The target is an HTH marR-type domain-containing protein from Verrucomicrobiae.

Target sequence: MADPDPTDESLAVELASRFYEVLLRYLPPSTTLGELAVLTEVAKGVYRQRPVTVREIAQSTGISRWSVSRSVLRFIESGWIMEKKDPRDSRKNLLVWTEQSFEGNRAWSRDWMRVWAEMDR

Starting minibinder sequence: SSSLSSSSYAEMAKIIMKNEPMLEFVIELHKHMKRQIEVMMLEHPGEYKEELERLKAVIERLKKVLEKNLAKLQ

Modelled complex:
Amino acid sequence: MADPDPTDESLAVELASRFYEVLLRYLPPSTTLGELAVLTEVAKGVYRQRPVTVREIAQSTGISRWSVSRSVLRFIESGWIMEKKDPRDSRKNLLVWTEQSFEGNRAWSRDWMRVWAEMDR
Amino acid sequence: SSSLSSSSYAEMAKIIMKNEPMLEFVIELHKHMKRQIEVMMLEHPGEYKEELERLKAVIERLKKVLEKNLAKLQ
């Protein structure tokens, strides 16, 4: 069989592989995609100025509340996330990024956009 | 091995597309890439819209491959 043309599937696998290499430069290799989804959902709340709770992340991602809570605990211990009490409802723990997360997000986003640009040529 | 070029990724894609757990992982990674673009768009309004649409299209294409493969197992 002649050399296959690049396909959308081949390019999708390449982008996934190269993006995963970028992630490994910034996060422990034990970090799961579920945990990354949690971290990213916290980010959305921060940038929307509407910080989210564990329950809300579970609802939006479909990840169990238990798994979301464990991921949050690990990110708190490693300095990526903090909890704040909602001043209007003390039952709610709002999740926000630390300074470490803002700095890390800018760095890995820059590296990822470089990968994207190289593949889009 | 011979090359890390497009032929290496084409061979990897053949394996991944036939292995439902591997394909599911690639799909989830693309969903994460989409979530990251969404964060970047919030930080930089008006940017990355083309990238977002391309990721959406890739995700839908890969989901169709997964659905087709799962239907064959019935």

All structures and outcomes described here are computed predictions, not measurements.

The first step edits the binder with Gln36→Arg, and the variant ranks far lower than the starting design, which remains the baseline. Gln36, on helix 2, hydrogen-bonds to target Asn105 and Ser109 and lies against Trp112. With arginine, the binder cannot be placed reliably, suggesting that this partly polar site poorly accommodates a longer, charged side chain.

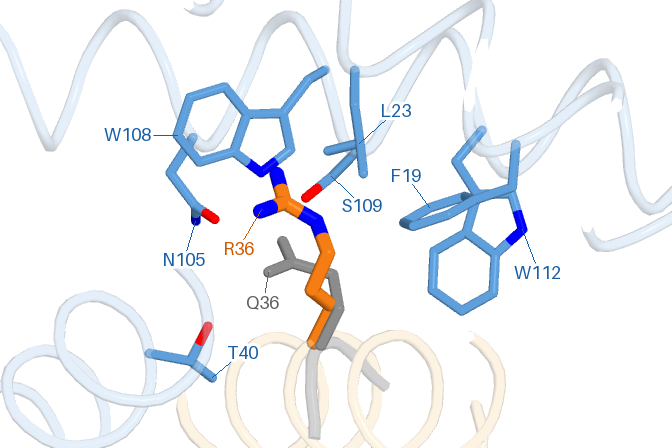
Gln36→Arg overlaid on the baseline pose near target Asn105, Ser109 and Trp112, with the old side chain gray, the new one orange and target residues blue. Only one of the repeated predictions is pictured each time, with dashes for its possible hydrogen bonds; the description keeps to bonds found in a majority of the models.

Glu51→Phe, on helix 3, ranks lower than the baseline. Glutamate rests against target Met113 and Trp116, whereas the ring meets Trp112 and Trp116. Elsewhere, binder His32 gains contacts while Arg35, Leu42 and Leu62 lose some. An aromatic neighbour would seem to suit the tryptophans, so the local contacts do not explain the decline.

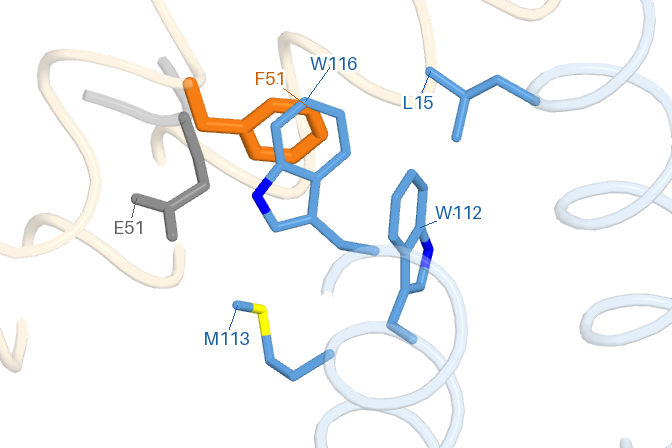
Glu51→Phe beside target Trp112, Met113 and Trp116.

With Val39→Gln/Leu55→Phe, the design ranks far lower. In the baseline, Val39 on helix 2 contacts target Ala43 and Tyr47, and Leu55 on helix 3 contacts target Trp116. The variant has no dependable binding geometry. A polar amide in a nonpolar contact or crowding by the ring could be responsible.

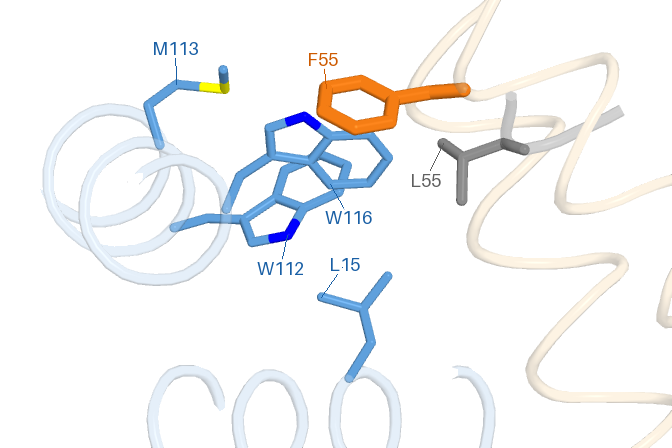
Leu55→Phe overlaid on the baseline pose near target Trp112 and Trp116.

The next step, Val26→Phe/Arg61→His, ranks far lower. Val26 on helix 2 only grazes target Ala16, while Arg61 on helix 3 forms a salt bridge with target Asp8. The edited binder's placement is uncertain. Histidine, shorter and mostly neutral, is a poor substitute in a salt bridge, although the bulky phenylalanine may also contribute.

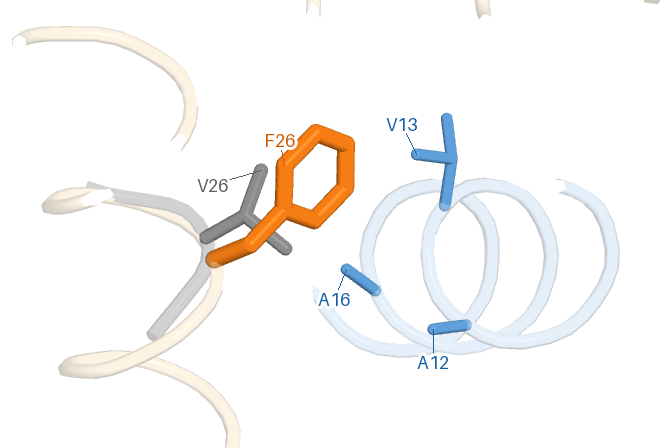
Val26→Phe overlaid on the baseline pose near target Ala12, Val13 and Ala16.

Leu62→Val, on helix 3, ranks higher and becomes the baseline. Leucine contacts target Ala12, while the smaller valine meets Asp8, Leu11 and Ala12, perhaps because it lets the helices settle together. Binder Gln36 also rearranges, giving up its hydrogen bond to target Asn105 and lying against Phe19 and Trp108.

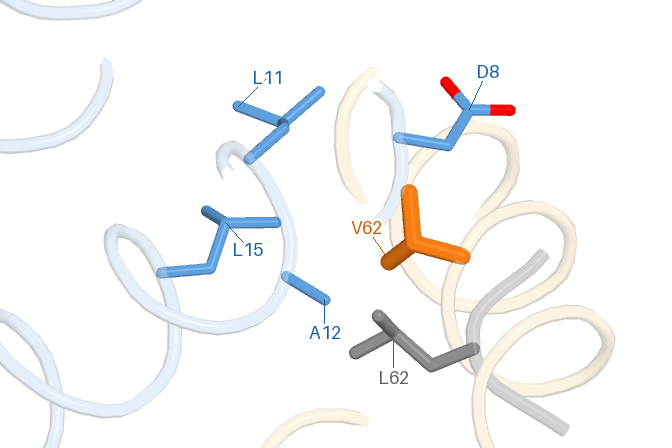
Leu62→Val near target Asp8, Leu11 and Ala12, with the old binder overlaid on the new pose.

Repeated on the Val62 baseline, Gln36→Arg ranks far lower. Here glutamine contacts target Phe19 and Trp108 and hydrogen-bonds to Thr40. Arginine instead bonds to target Ser109, with the binder in a different pose. Both attempts suggest that a compact, neutral amide fits better beside these aromatic residues.

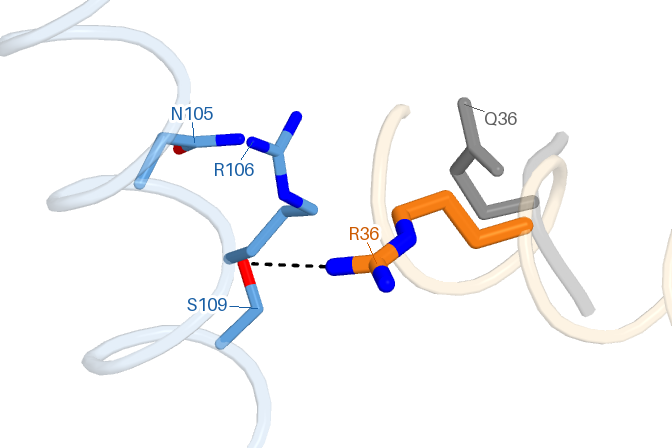
Gln36→Arg near target Asn105, Arg106 and Ser109, with the old binder overlaid on the new pose.

His30→Leu/Glu51→Ala yields a design that ranks far lower. His30, on helix 2, touches target Ala12 and hydrogen-bonds to its backbone. Leucine contacts target Ala12, Leu15 and Ala16, but its side chain cannot form that bond. Ala51 touches target Trp116 but lacks glutamate's contact with Met113 and the backbone hydrogen bond to Trp116. Binder Glu38 also loses its salt bridge to target Lys44. The added nonpolar contact apparently cannot offset these losses.

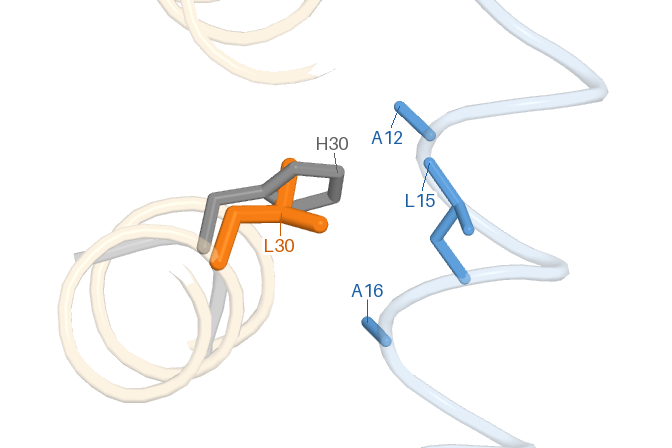
His30→Leu beside target Ala12, Leu15 and Ala16.

The combination His30→Leu/Leu55→Gly ranks far lower. Leu30 lacks the histidine's hydrogen bond and merely brushes target Ala12 and Leu15. Glycine gives up nearly all of Leu55's packing against target Trp112 and Trp116, and may also loosen helix 3. Neither edit is tested alone.

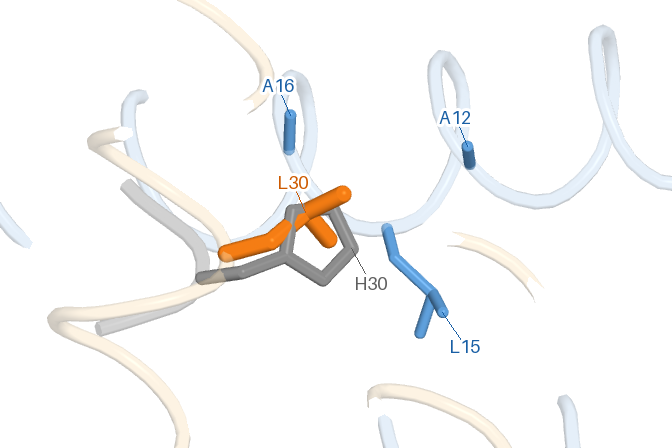
His30→Leu with target Ala12, Leu15 and Ala16 shown.

After Val26→Trp/Met33→Leu, the design ranks lower. Tryptophan reaches target Val13 and Ala16, where valine makes only slight contact with that helix. Leu33, on helix 2, keeps methionine's contacts with target Leu15 and Phe19 but not Trp112, and binder Ala10 and Asn69 lose hydrogen bonds. Methionine's reach may matter, though the paired edit leaves this unresolved.

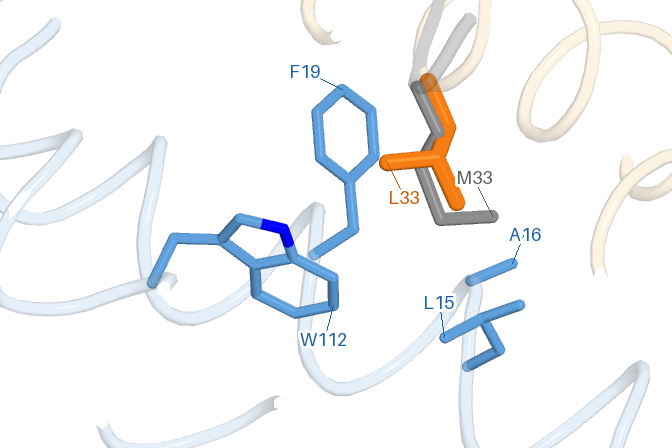
Met33→Leu among target Leu15, Phe19 and Trp112.

Arg54→Thr, on helix 3, ranks far lower. Arginine forms a salt bridge with target Asp120, and no reliable complex is predicted after its replacement. Threonine has neither the charge nor the length for that pairing, and is also less favorable in a helix.

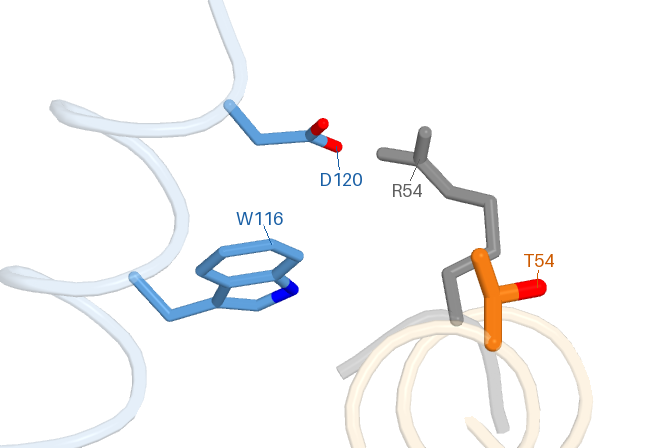
Arg54→Thr overlaid on the baseline pose near target Trp116 and Asp120.

The variant carrying Met40→Arg/Glu51→Val ranks far lower. Met40, on helix 2, nestles among target Trp108, Ser109, Trp112 and Met113, while Glu51 contacts target Met113 and Trp116. The variant's arrangement is unresolved. Placing a charge in methionine's largely nonpolar surroundings is a plausible cause, but the valine cannot be excluded.

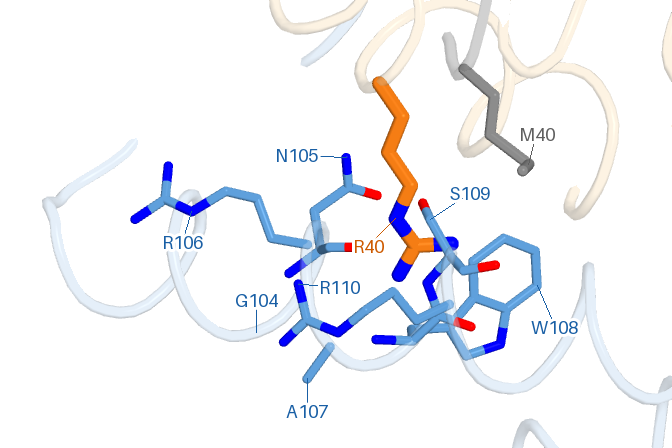
Met40→Arg overlaid on the baseline pose near target Asn105, Trp108 and Ser109.

On helix 1, Met12→Arg ranks far lower. Methionine lies against target Val13, whereas arginine only skims target Ser17. The binder shifts, and its Met40 loses contact with target Trp112. The small hydrophobic contact at Val13 may therefore help position the whole binder.

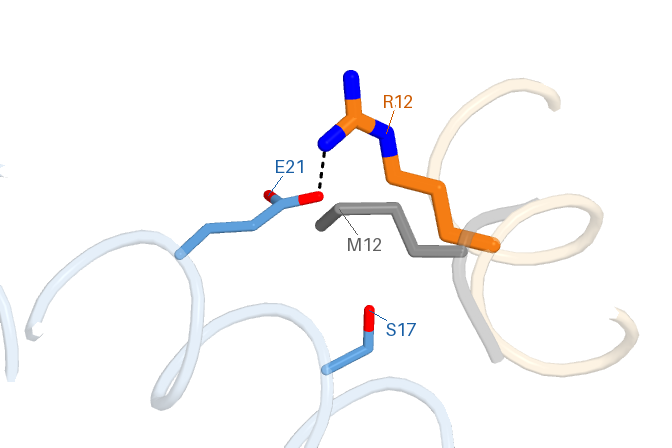
Met12→Arg near target Ser17 and Glu21, with the old binder overlaid on the new pose.

With Met17→Phe/Glu43→Arg, the design ranks higher, and both edits join Val62 in the baseline. Phe17, on helix 1, contacts target Glu9 as methionine does. On helix 2, Glu43 hydrogen-bonds to target Tyr47 and Asn105; arginine still lies against Tyr47 but bonds to target Asn105 and Ser109. Its long chain and hydrogen-donating tip may suit this polar patch. Binder Leu29 also gains contact with target Phe19, while binder Met40 loses target Trp112. The improvement cannot be assigned to either edit alone.

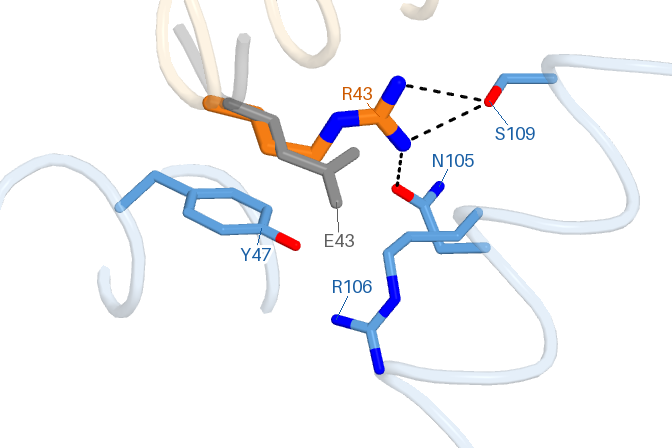
Glu43→Arg beside target Tyr47, Asn105 and Ser109.

Phe17→Lys/Arg61→Lys ranks far lower than this new baseline. Phe17 rests on target Glu9, and Arg61 pairs with target Asp8. Although lysines could in principle complement both acids, no trustworthy pose emerges. Charge alone seems insufficient, and the ring's packing or arginine's broader hydrogen-bonding group may be needed.

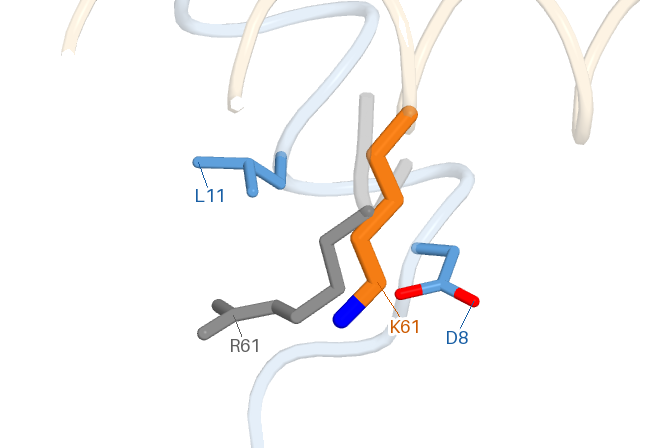
Arg61→Lys near target Asp8 and Leu11.

Introducing Met33→Trp/Leu66→Gln leaves the design ranking far lower. Met33 fits among target Leu15, Phe19 and Trp112, and Leu66 on helix 3 covers target Ala12. The variant cannot be positioned with confidence. The indole may be too large for its pocket, or glutamine too polar for its site.

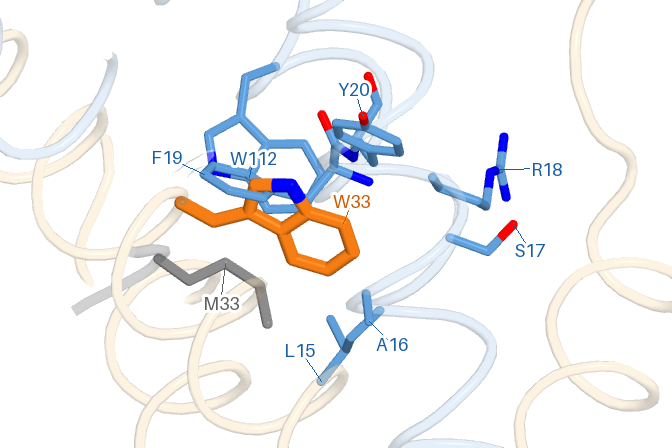
Met33→Trp overlaid on the baseline pose near target Leu15, Phe19 and Trp112.

Glu38→Gln, on helix 2, ranks far lower. Glutamate forms salt bridges with target Lys44 and Arg48, whereas glutamine hardly reaches Lys44. Binder Phe25, His30 and Leu42 also lose contacts. Because the side chains are similar in size, the negative charge is probably what matters.

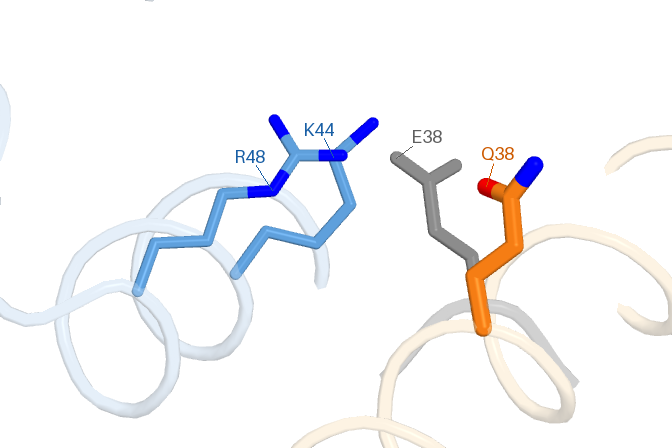
Glu38→Gln facing target Lys44 and Arg48.

With Met40→Phe, the variant ranks far lower. Methionine contacts target Ser109 and Met113 in this baseline, but phenylalanine finds no consistent partner. The pose moves, and binder Leu29, His30 and Glu38 lose contacts. Hydrophobicity alone appears inadequate; together with the earlier arginine variant, this suggests a site suited to a flexible, uncharged chain.

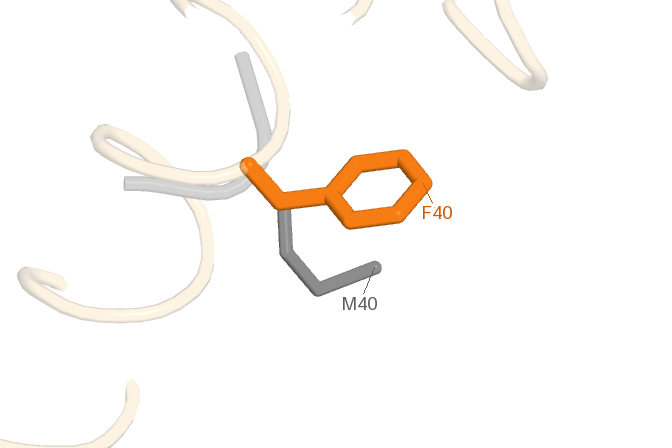
Met40→Phe with the old binder overlaid on the new pose and no target residue near enough to draw.

Leu55→Ile ranks far lower. Leucine contacts target Trp112 and Trp116, while its isomer contacts Met113 and Trp116. Binder Glu51 loses its backbone hydrogen bond to target Trp116, and binder Glu38 its salt bridge to target Arg48. Side-chain shape appears important here, consistent with the paired edits that placed phenylalanine or glycine at this position.

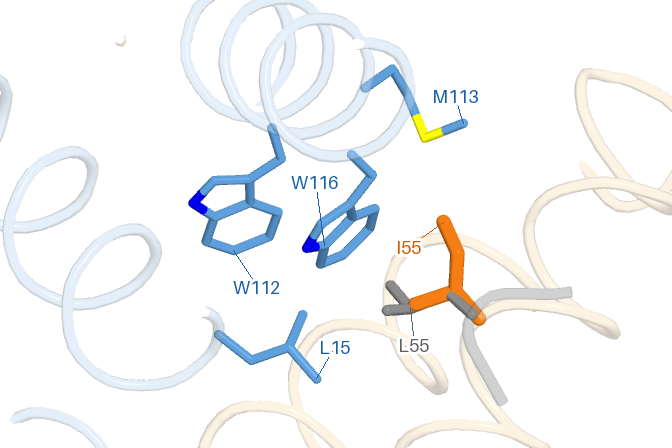
Leu55→Ile beside target Trp112, Met113 and Trp116.

The best design overall carries Met17→Phe/Glu43→Arg/Leu62→Val. It ranks far higher than the starting design, and its interface is predicted with confidence.

Final sequence: SSSLSSSSYAEMAKIIFKNEPMLEFVIELHKHMKRQIEVMMLRHPGEYKEELERLKAVIERVKKVLEKNLAKLQ

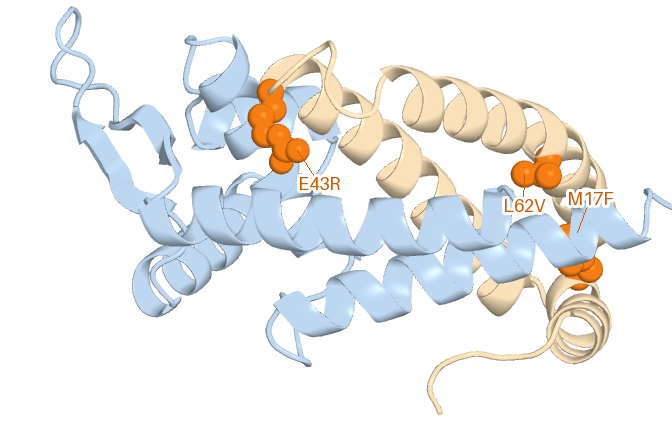
The whole final complex, with the target pale blue, the binder pale orange and side chains that differ from the start as orange spheres.

For this target, the predictions favor a closely fitted nonpolar centre. Binder Leu29 and Met33 cover target Phe19 and its neighbours, flexible Met40 meets target Met113, and Leu55 lies against target Trp112 and Trp116. Compact Val62 suits target Leu11 and Ala12, while nonpolar Met12 suits target Val13. Within this surface, binder Gln36 supplies a neutral hydrogen-bonding group, and His30 bonds to the target backbone, although its contribution is never isolated.

Around the centre, the predictions favor complementary charges: binder Glu38 opposite target Lys44 and Arg48, Arg54 opposite target Asp120, and probably Arg61 opposite target Asp8. Binder Phe17 and Arg43 are favored as a pair, contacting target Glu9 and the Tyr47, Asn105 and Ser109 patch, respectively. The changes to avoid in the binder are neutralizing its salt bridges, placing arginine at positions 12 or 36, altering the shape of Met40 or Leu55, and trading hydrogen bonds for extra nonpolar contact.